# Designing a minibinder against ATP synthase subunit delta

The target is ATP synthase subunit delta from a SAR202 cluster bacterium, possibly just one domain of it. Its site combines nonpolar residues, including Val42, Phe45, Leu48, Val66 and Pro68, with charged Glu44, Glu58 and Lys61. The 92-residue binder meets it with helices 1 and 2. Every structure and binding effect here is computed rather than measured.

Target sequence: MAGRSLPSAKRYAQAAFDIAQASDSMQKWDEQLSMLAQASGVPEFALLMQAPEINPEERSKALESVLPSLSDGTRNLLMLIAKRGAVKVLPQVYSRFQELSDAAQGVVRVQVTSAIDLTDADQKRITEQLATSLGKEVRITTAVKPELLGGLVIRVGDRVIDGSAQQRLQALKGTLARGIV

Starting binder: SKVTLLAQIISKLFKKVIEKKAKTISEEKFRTAFRKKVIIILRILKGEIDPEEAIDEILEIIKDLFKDNPDDYKEIDKEYNKEKLIKLLKSL

Predicted starting complex, target first:
Amino acid sequence: MAGRSLPSAKRYAQAAFDIAQASDSMQKWDEQLSMLAQASGVPEFALLMQAPEINPEERSKALESVLPSLSDGTRNLLMLIAKRGAVKVLPQVYSRFQELSDAAQGVVRVQVTSAIDLTDADQKRITEQLATSLGKEVRITTAVKPELLGGLVIRVGDRVIDGSAQQRLQALKGTLARGIV
Amino acid sequence: SKVTLLAQIISKLFKKVIEKKAKTISEEKFRTAFRKKVIIILRILKGEIDPEEAIDEILEIIKDLFKDNPDDYKEIDKEYNKEKLIKLLKSL
């Protein structure tokens, strides 16, 4: 055991994805993993699942009490992760599962950061513009970053399109410093 | 076994809570209720609280969770009030 590293979140997510795809249960697994990721954000849940003084039978029954809607498959995955002391990686497991699911459906994930909250209409318009530009279905997530001063930062995978006022000001400063104007 | 008996009762109760969940109850309220439930279970496992005291605390969590949804709470309380839960605990 001393020479073994903990399995990565990617391996857990791949296992869940393979099961979900083979059994046509992607939505169910998404809901179950989302629930586990949220539960893992509660420190006392990690203690319940990983504390050595709790025997496996008691842990199993306690788990039924706190998360009664868990499916057998998701429960088995959670117990495996907990045995490895890796409950806190569940958010990364869920995030990776979502990437695999979206890729299998041809959906492109896009993060849009703005200075103020985007309205639902703004989000719809941006989604449609990106879908047209990329030729694929797009799912956006939004974040607010007031220091942008205006405009948008759009992240698609590793690519970043920075249309913020902050980025434009920096480009202008660089031009003036070189004496190009 | 004490954990087993209480787990059966809590499981039945929270399956009903999930069935009656109103979409307007915030995610933060559910997370807070979940944390409180986990703490109660840890106290039971440590022998710090007995099952009847645990039932009182669990029912307070549910009352708080549904305070803006009184009709849903009434449905849960009708089937899973303290008297019925204690009776169920003693029958197991």

Each trial makes replacements in the incumbent, the best binder so far.

## The contact face of helix 2

With methionine in place of Ile10, valine in place of Leu42 and histidine in place of Leu45, how does the binder compare? Its predicted affinity falls far short, and no reliable pose emerges. The original residues rest on the target's Ser65, Glu44, Leu48, Ile54 and Glu58. Lost nonpolar packing may be responsible, though no single replacement can be blamed.

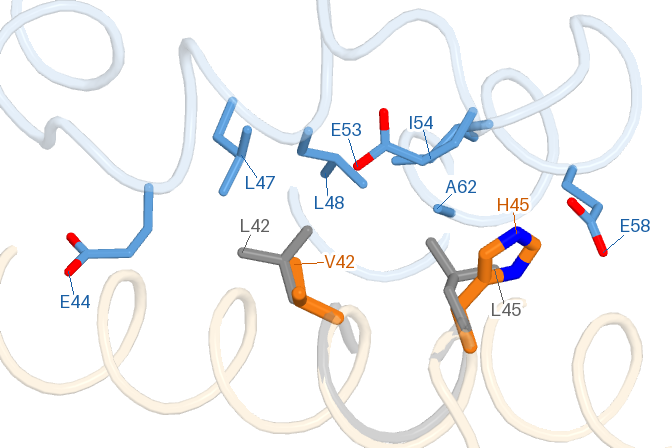
Histidine in place of Leu45 and valine in place of Leu42, overlaid on the incumbent's pose near target Leu48 and Ile54, with old side chains gray, new ones orange and target residues blue. In every panel, a dashed line is a polar contact in that particular model; a bond that most other predictions lack is treated as absent in the text.

Is it worth putting methionine in place of Arg35 and glutamate in place of Ile41? Probably not; predicted binding drops sharply, with no dependable pose. Methionine cannot keep the arginine's salt bridge to the target's Glu44, and glutamate brings a charge where isoleucine covers the target's Ala62, Ser65 and Val66.

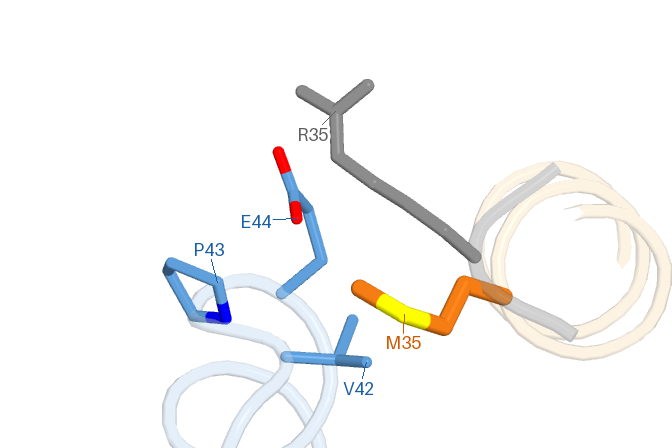
Methionine in place of Arg35, overlaid on the incumbent's pose beside target Val42 and Glu44.

Does leucine in place of Ile18, with asparagine in place of both Ile39 and Leu42, make a better binder? No, it is predicted to be far worse and cannot be placed confidently. Ile18 only grazes the target, but the other two pack against its Glu44, and Leu42 also against its Leu48. Short, polar asparagines may cover that surface poorly.

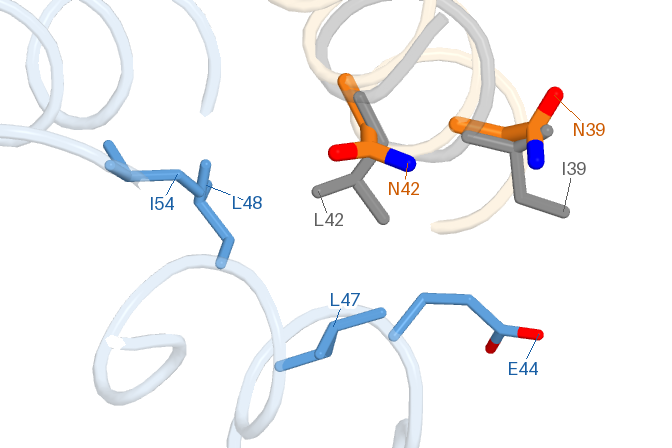
Asparagine in place of Leu42 and Ile39, overlaid on the incumbent's pose near target Glu44 and Leu48.

## Around the target's Ala62 and Val66

Does leucine in place of Ala7 bind more tightly? Yes, far more tightly in the prediction, and this becomes the incumbent. On helix 1, alanine touches only the target's Lys61. Leucine also reaches the target's Ala62, and its backbone hydrogen-bonds to Ser65. The larger nonpolar side chain probably fills space that alanine leaves empty.

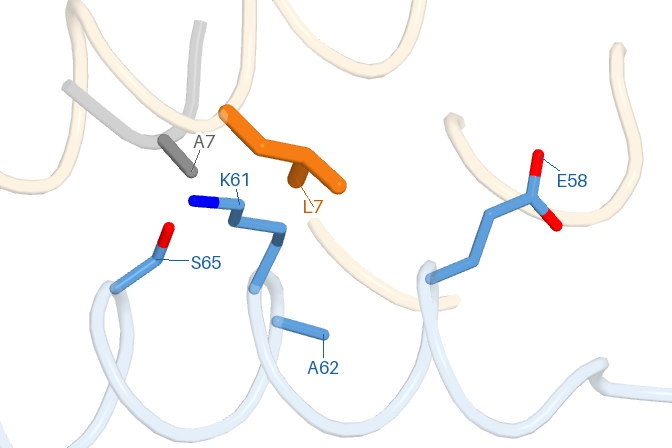
Leucine in place of Ala7, with target Lys61, Ala62 and Ser65.

What do asparagine in place of Phe14, isoleucine in place of Phe34 and alanine in place of Ile76 do to affinity? They greatly reduce it, by prediction. Asn14 gains a hydrogen bond to the target's Ser65 backbone, but Ile34 loses the phenylalanine's reach to the target's Ala39, and neighboring binder residues slip off Ala62 and Val66. Position 76 has no lasting target contact, so any effect there is probably indirect.

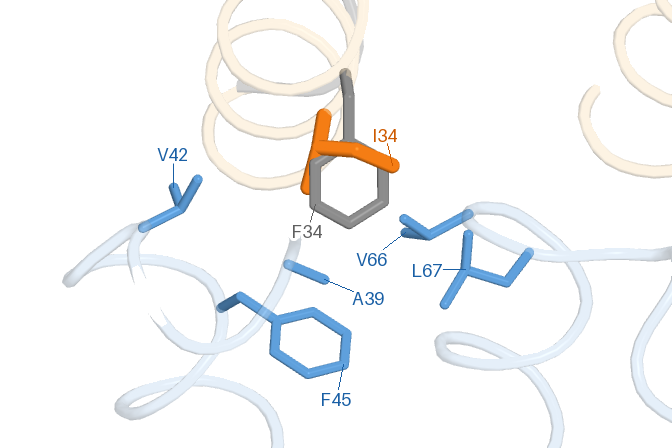
Isoleucine in place of Phe34, among target Ala39, Val42, Phe45 and Val66.

If the incumbent takes serine in place of Val38, which way does binding move? Steeply downward, most likely, with no trustworthy pose. Valine sits in the middle of helix 2's face, against the target's Glu44, Leu48 and Val66. This lone replacement suggests that the spot needs more nonpolar bulk than serine offers.

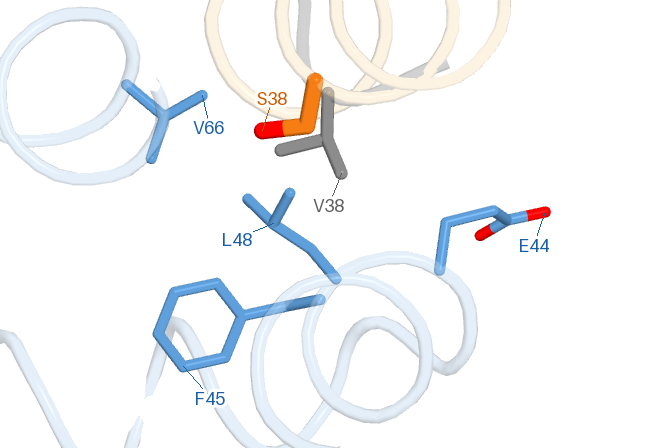
Serine in place of Val38, overlaid on the incumbent's pose near target Leu48 and Val66.

How does the binder compare with tyrosine in place of Ser11, leucine in place of Lys37 and serine in place of Val38? It is predicted to fall far short, again without a settled pose. Ser11 and Lys37 hydrogen-bond to the target's backbone at Glu64 and Val66, respectively. Ser38 alone is already enough for such a drop, so we learn little about its companions.

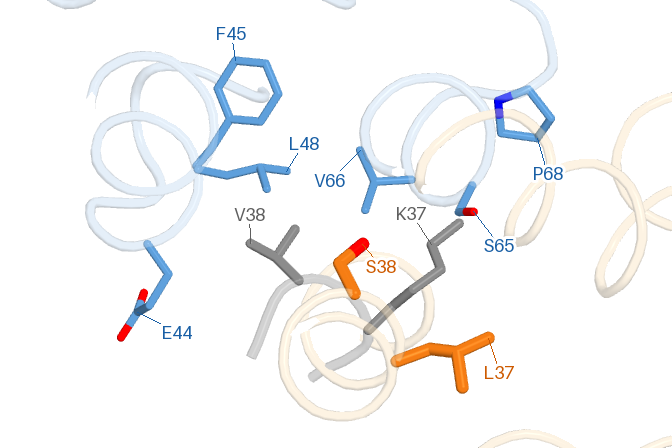
Serine in place of Val38 and leucine in place of Lys37, overlaid on the incumbent's pose near target Leu48 and Val66.

Are lysine in place of Val3 and valine in place of Ile41 worth having? Probably, yes: a gain is predicted, and both enter the incumbent. Val3 only brushes the target's Glu58, whereas lysine forms a salt bridge with it. Val41 keeps the isoleucine's contacts with the target's Ala62 and Val66 using less bulk. Either replacement could be helping.

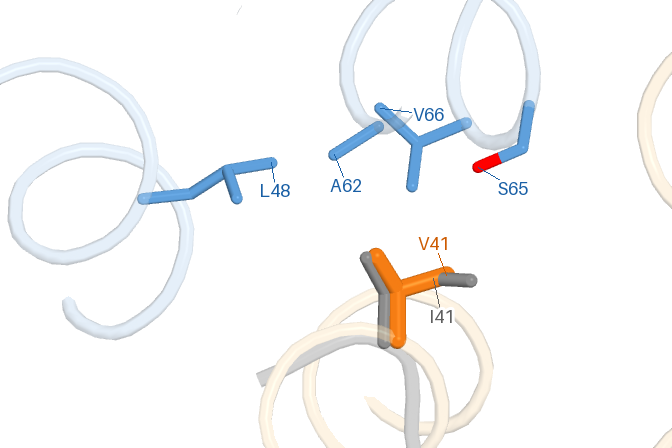
Valine in place of Ile41, facing target Ala62 and Val66.

Is the design better with lysine in place of Ile18, isoleucine in place of Val41 and isoleucine in place of Leu45? No, it is predicted to be much worse. Position 18 moves from the target's Pro68 to Ser69, position 41 adds Ser65, and position 45 trades Glu58 for Ala62. Meanwhile, the binder's Leu7 and Ile10 lose packing, so helix 2's new shape may crowd helix 1.

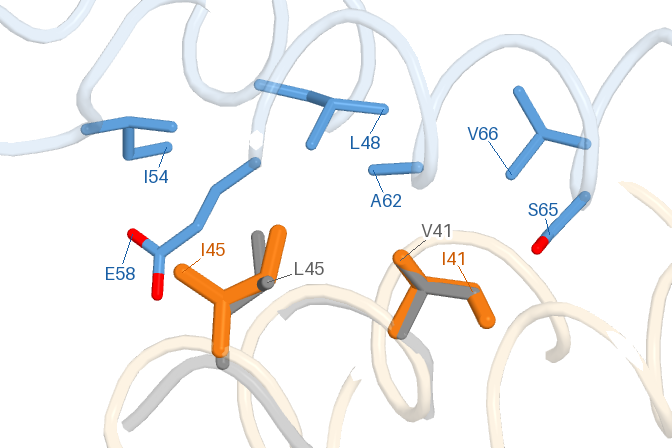
Isoleucine in place of Val41 and Leu45, near target Ile54, Ala62 and Val66.

Does the binder hold more tightly with glutamate in place of Leu7, leucine in place of Phe14 and phenylalanine in place of Arg35? No; modelled binding is far weaker and the pose is uncertain. Phe14 hardly meets the target, but the other replacements put a charge against its Ala62 and remove the salt bridge partner of its Glu44.

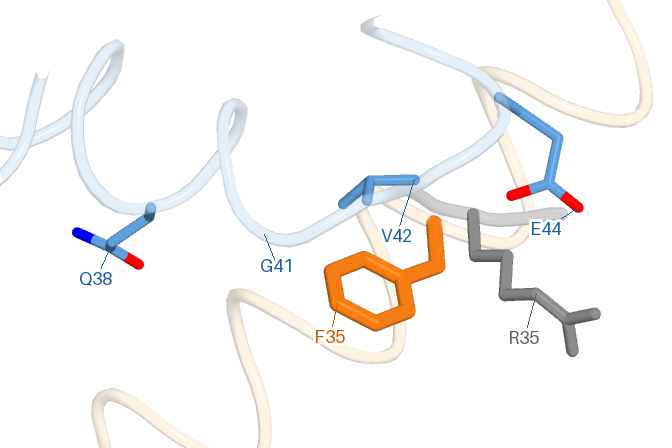
Phenylalanine in place of Arg35, beside target Val42 and Glu44.

What do arginine in place of Phe30 and histidine in place of Val41 do to affinity? The prediction is a large reduction. Neither residue at 30 makes steady target contact. His41 keeps the valine's contacts and hydrogen-bonds to the target's Ser65, but the binder's Lys3, Ile10 and Ser11 all lose interactions. The ring may be nudging helix 1 aside.

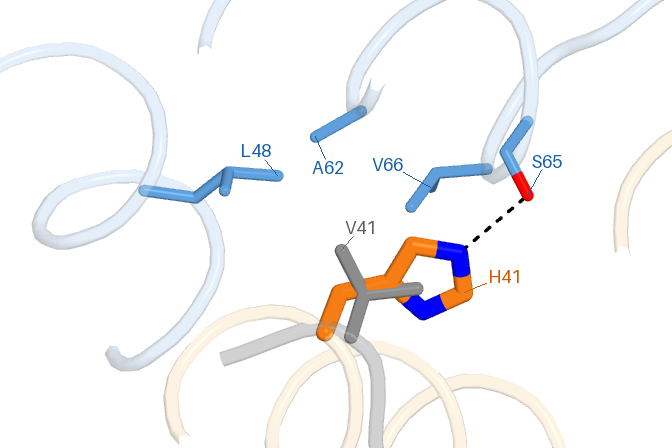
Histidine in place of Val41, near target Ala62, Ser65 and Val66.

## The ends of helix 2's contact face

Where would binding go with lysine in place of Leu42? Probably nowhere; it is predicted to stay about level, so the incumbent stands. Leucine packs against the target's Glu44 and Leu48, while lysine just skims Leu47. The binder's Val38 picks up the target's Phe45, though Lys3 and Leu7 each lose a contact. Leucine's packing here appears dispensable.

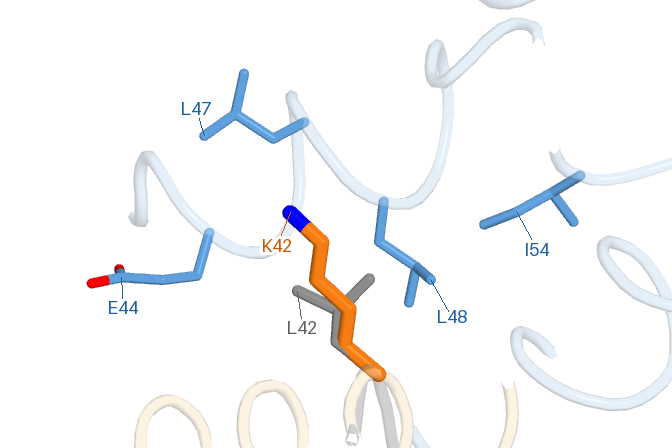
Lysine in place of Leu42, near target Glu44, Leu47 and Leu48.

How does histidine in place of Phe30, with lysine in place of Leu45, compare? It falls far short in predicted affinity and yields no credible pose. Leu45 lies against the target's Ile54 and Glu58, and a charge may suit Ile54 poorly. Phe30 has no regular target contact but could support the binder's fold.

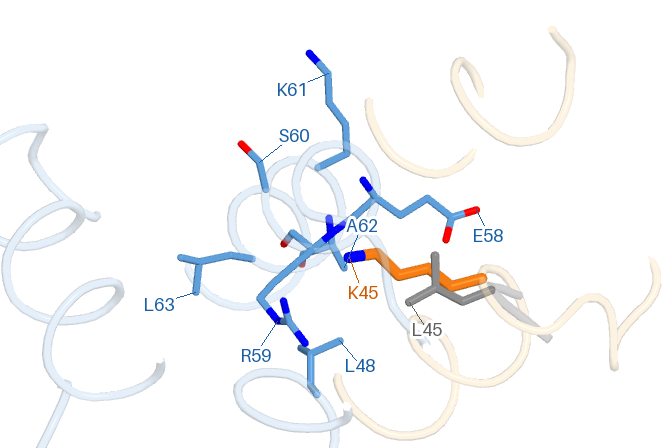
Lysine in place of Leu45, overlaid on the incumbent's pose near target Leu48, Glu58 and Ala62.

Is it worth trying asparagine in place of Ser11 and tyrosine in place of Phe34? Probably not; binding is expected to fall heavily. Asn11 loses the hydrogen bond to the target's Glu64 backbone. Tyr34 gains one to the target's Val66 backbone but loses Phe45, and a hydroxyl may be awkward in this nonpolar pocket.

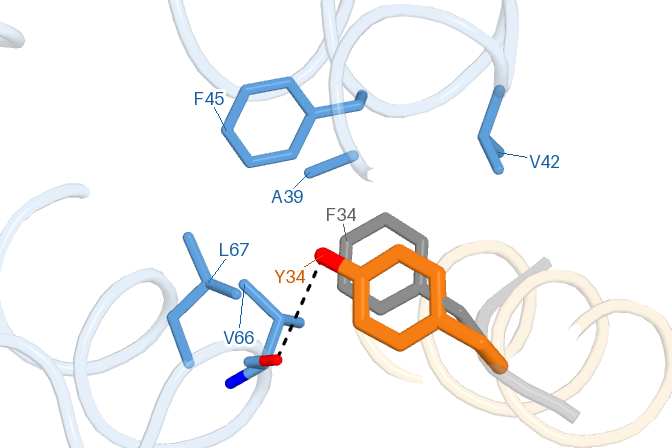
Tyrosine in place of Phe34, among target Val42, Phe45, Val66 and Leu67.

## The edge near the target's Pro68

Do tyrosine in place of Ser11 and asparagine in place of Phe30 give the better binder? No, a far worse one is predicted, with no convincing pose. Ser11's hydrogen bond to the target's Glu64 is at stake, while Phe30 lacks a steady target partner. The contacts cannot tell us which replacement matters.

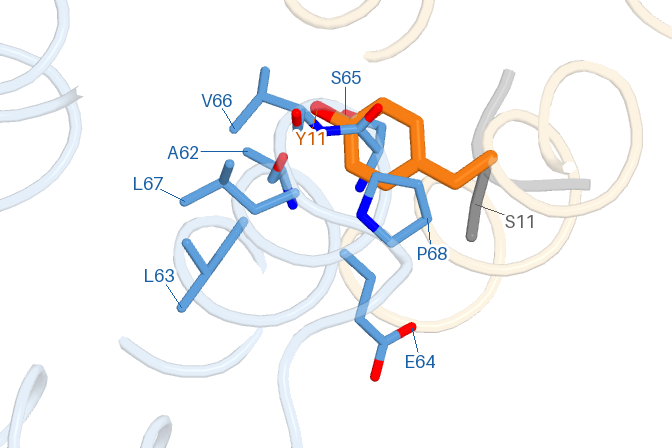
Tyrosine in place of Ser11, overlaid on the incumbent's pose near target Glu64, Ser65 and Pro68.

Is binding tighter with leucine in place of Phe14, glutamate in place of Arg31 and glutamine in place of Lys37? No; it is computed to be weaker. Leu14 settles onto the target's Pro68, but the hydrogen bonds from Arg31 and Lys37 to the target's backbone at Gly41 and Val66 disappear. A new one from the binder's Glu27 to the target's Gln38 apparently does not compensate.

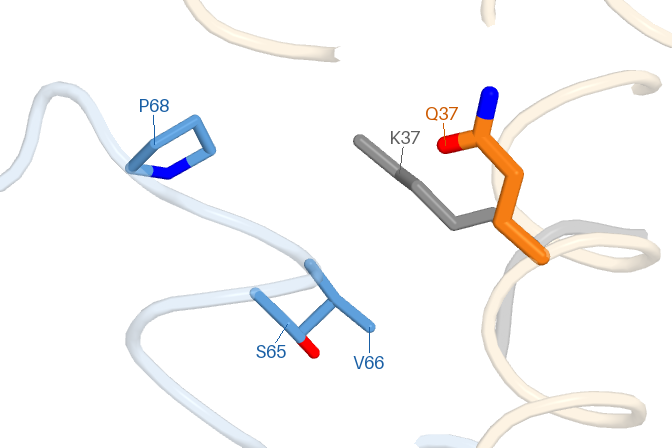
Glutamine in place of Lys37, beside target Ser65, Val66 and Pro68.

What do tyrosine in place of Ser11, asparagine in place of Phe14 and tyrosine in place of Leu89 do to affinity? They raise it in the prediction, and all are kept. Tyr11 gives up the serine's hydrogen bond but spreads across the target's Glu64, Ser65 and Pro68. Where phenylalanine hardly reaches, Asn14 hydrogen-bonds to the Ser65 backbone and rests on Pro68. Position 89 stays out of steady contact, and the binder's Lys3, Ile18 and Lys37 lose interactions. Tyr11 and Asn14 each appear in poor variants too, so their value seems to depend on accompanying replacements.

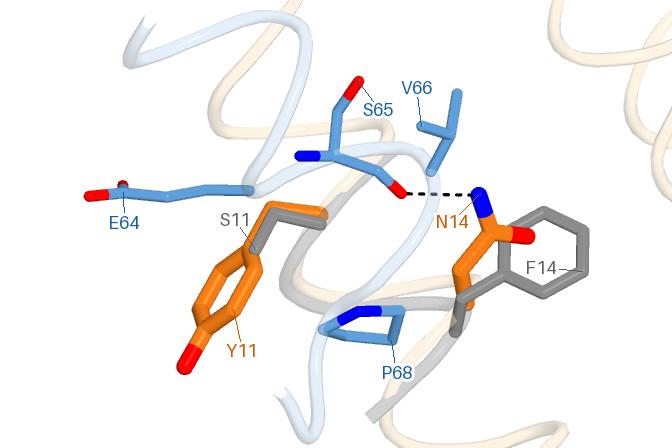
Tyrosine in place of Ser11 and asparagine in place of Phe14, with target Glu64, Ser65 and Pro68.

## What the target wants

That last variant is the best overall, predicted to bind far better than the start through a confidently modelled interface. It carries Lys3, Leu7, Tyr11, Asn14, Val41 and Tyr89.

Final binder: SKKTLLLQIIYKLNKKVIEKKAKTISEEKFRTAFRKKVIIVLRILKGEIDPEEAIDEILEIIKDLFKDNPDDYKEIDKEYNKEKLIKLYKSL

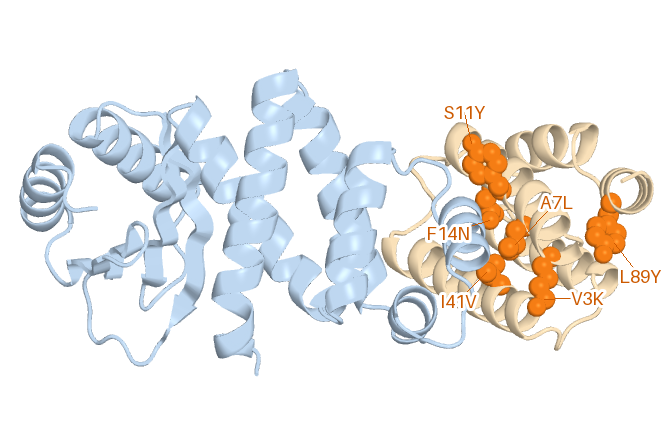
The whole final complex, with the target pale blue, the binder pale orange and side chains that differ from the start as orange spheres.

The predictions most clearly favor nonpolar side chains at two binder positions: leucine at 7, against the target's Lys61 and Ala62, and valine at 38, against its Glu44 and Val66.

With less certainty, since these replacements come in groups, they favor Phe34 in the pocket around the target's Phe45, Arg35 paired with its Glu44, compact Val41 over its Ala62 and Val66, and Leu45 on its Ile54. Tyr11 with Asn14 appears to suit the edge at the target's Pro68. Position 42 tolerates lysine, and Lys3's salt bridge is absent from the final model.

The predictions discourage serine at 38 and, more tentatively, polar or charged residues at 41 and 45, or replacing Phe30 despite its lack of steady contact. They also warn against accepting a new hydrogen bond at the expense of central nonpolar packing.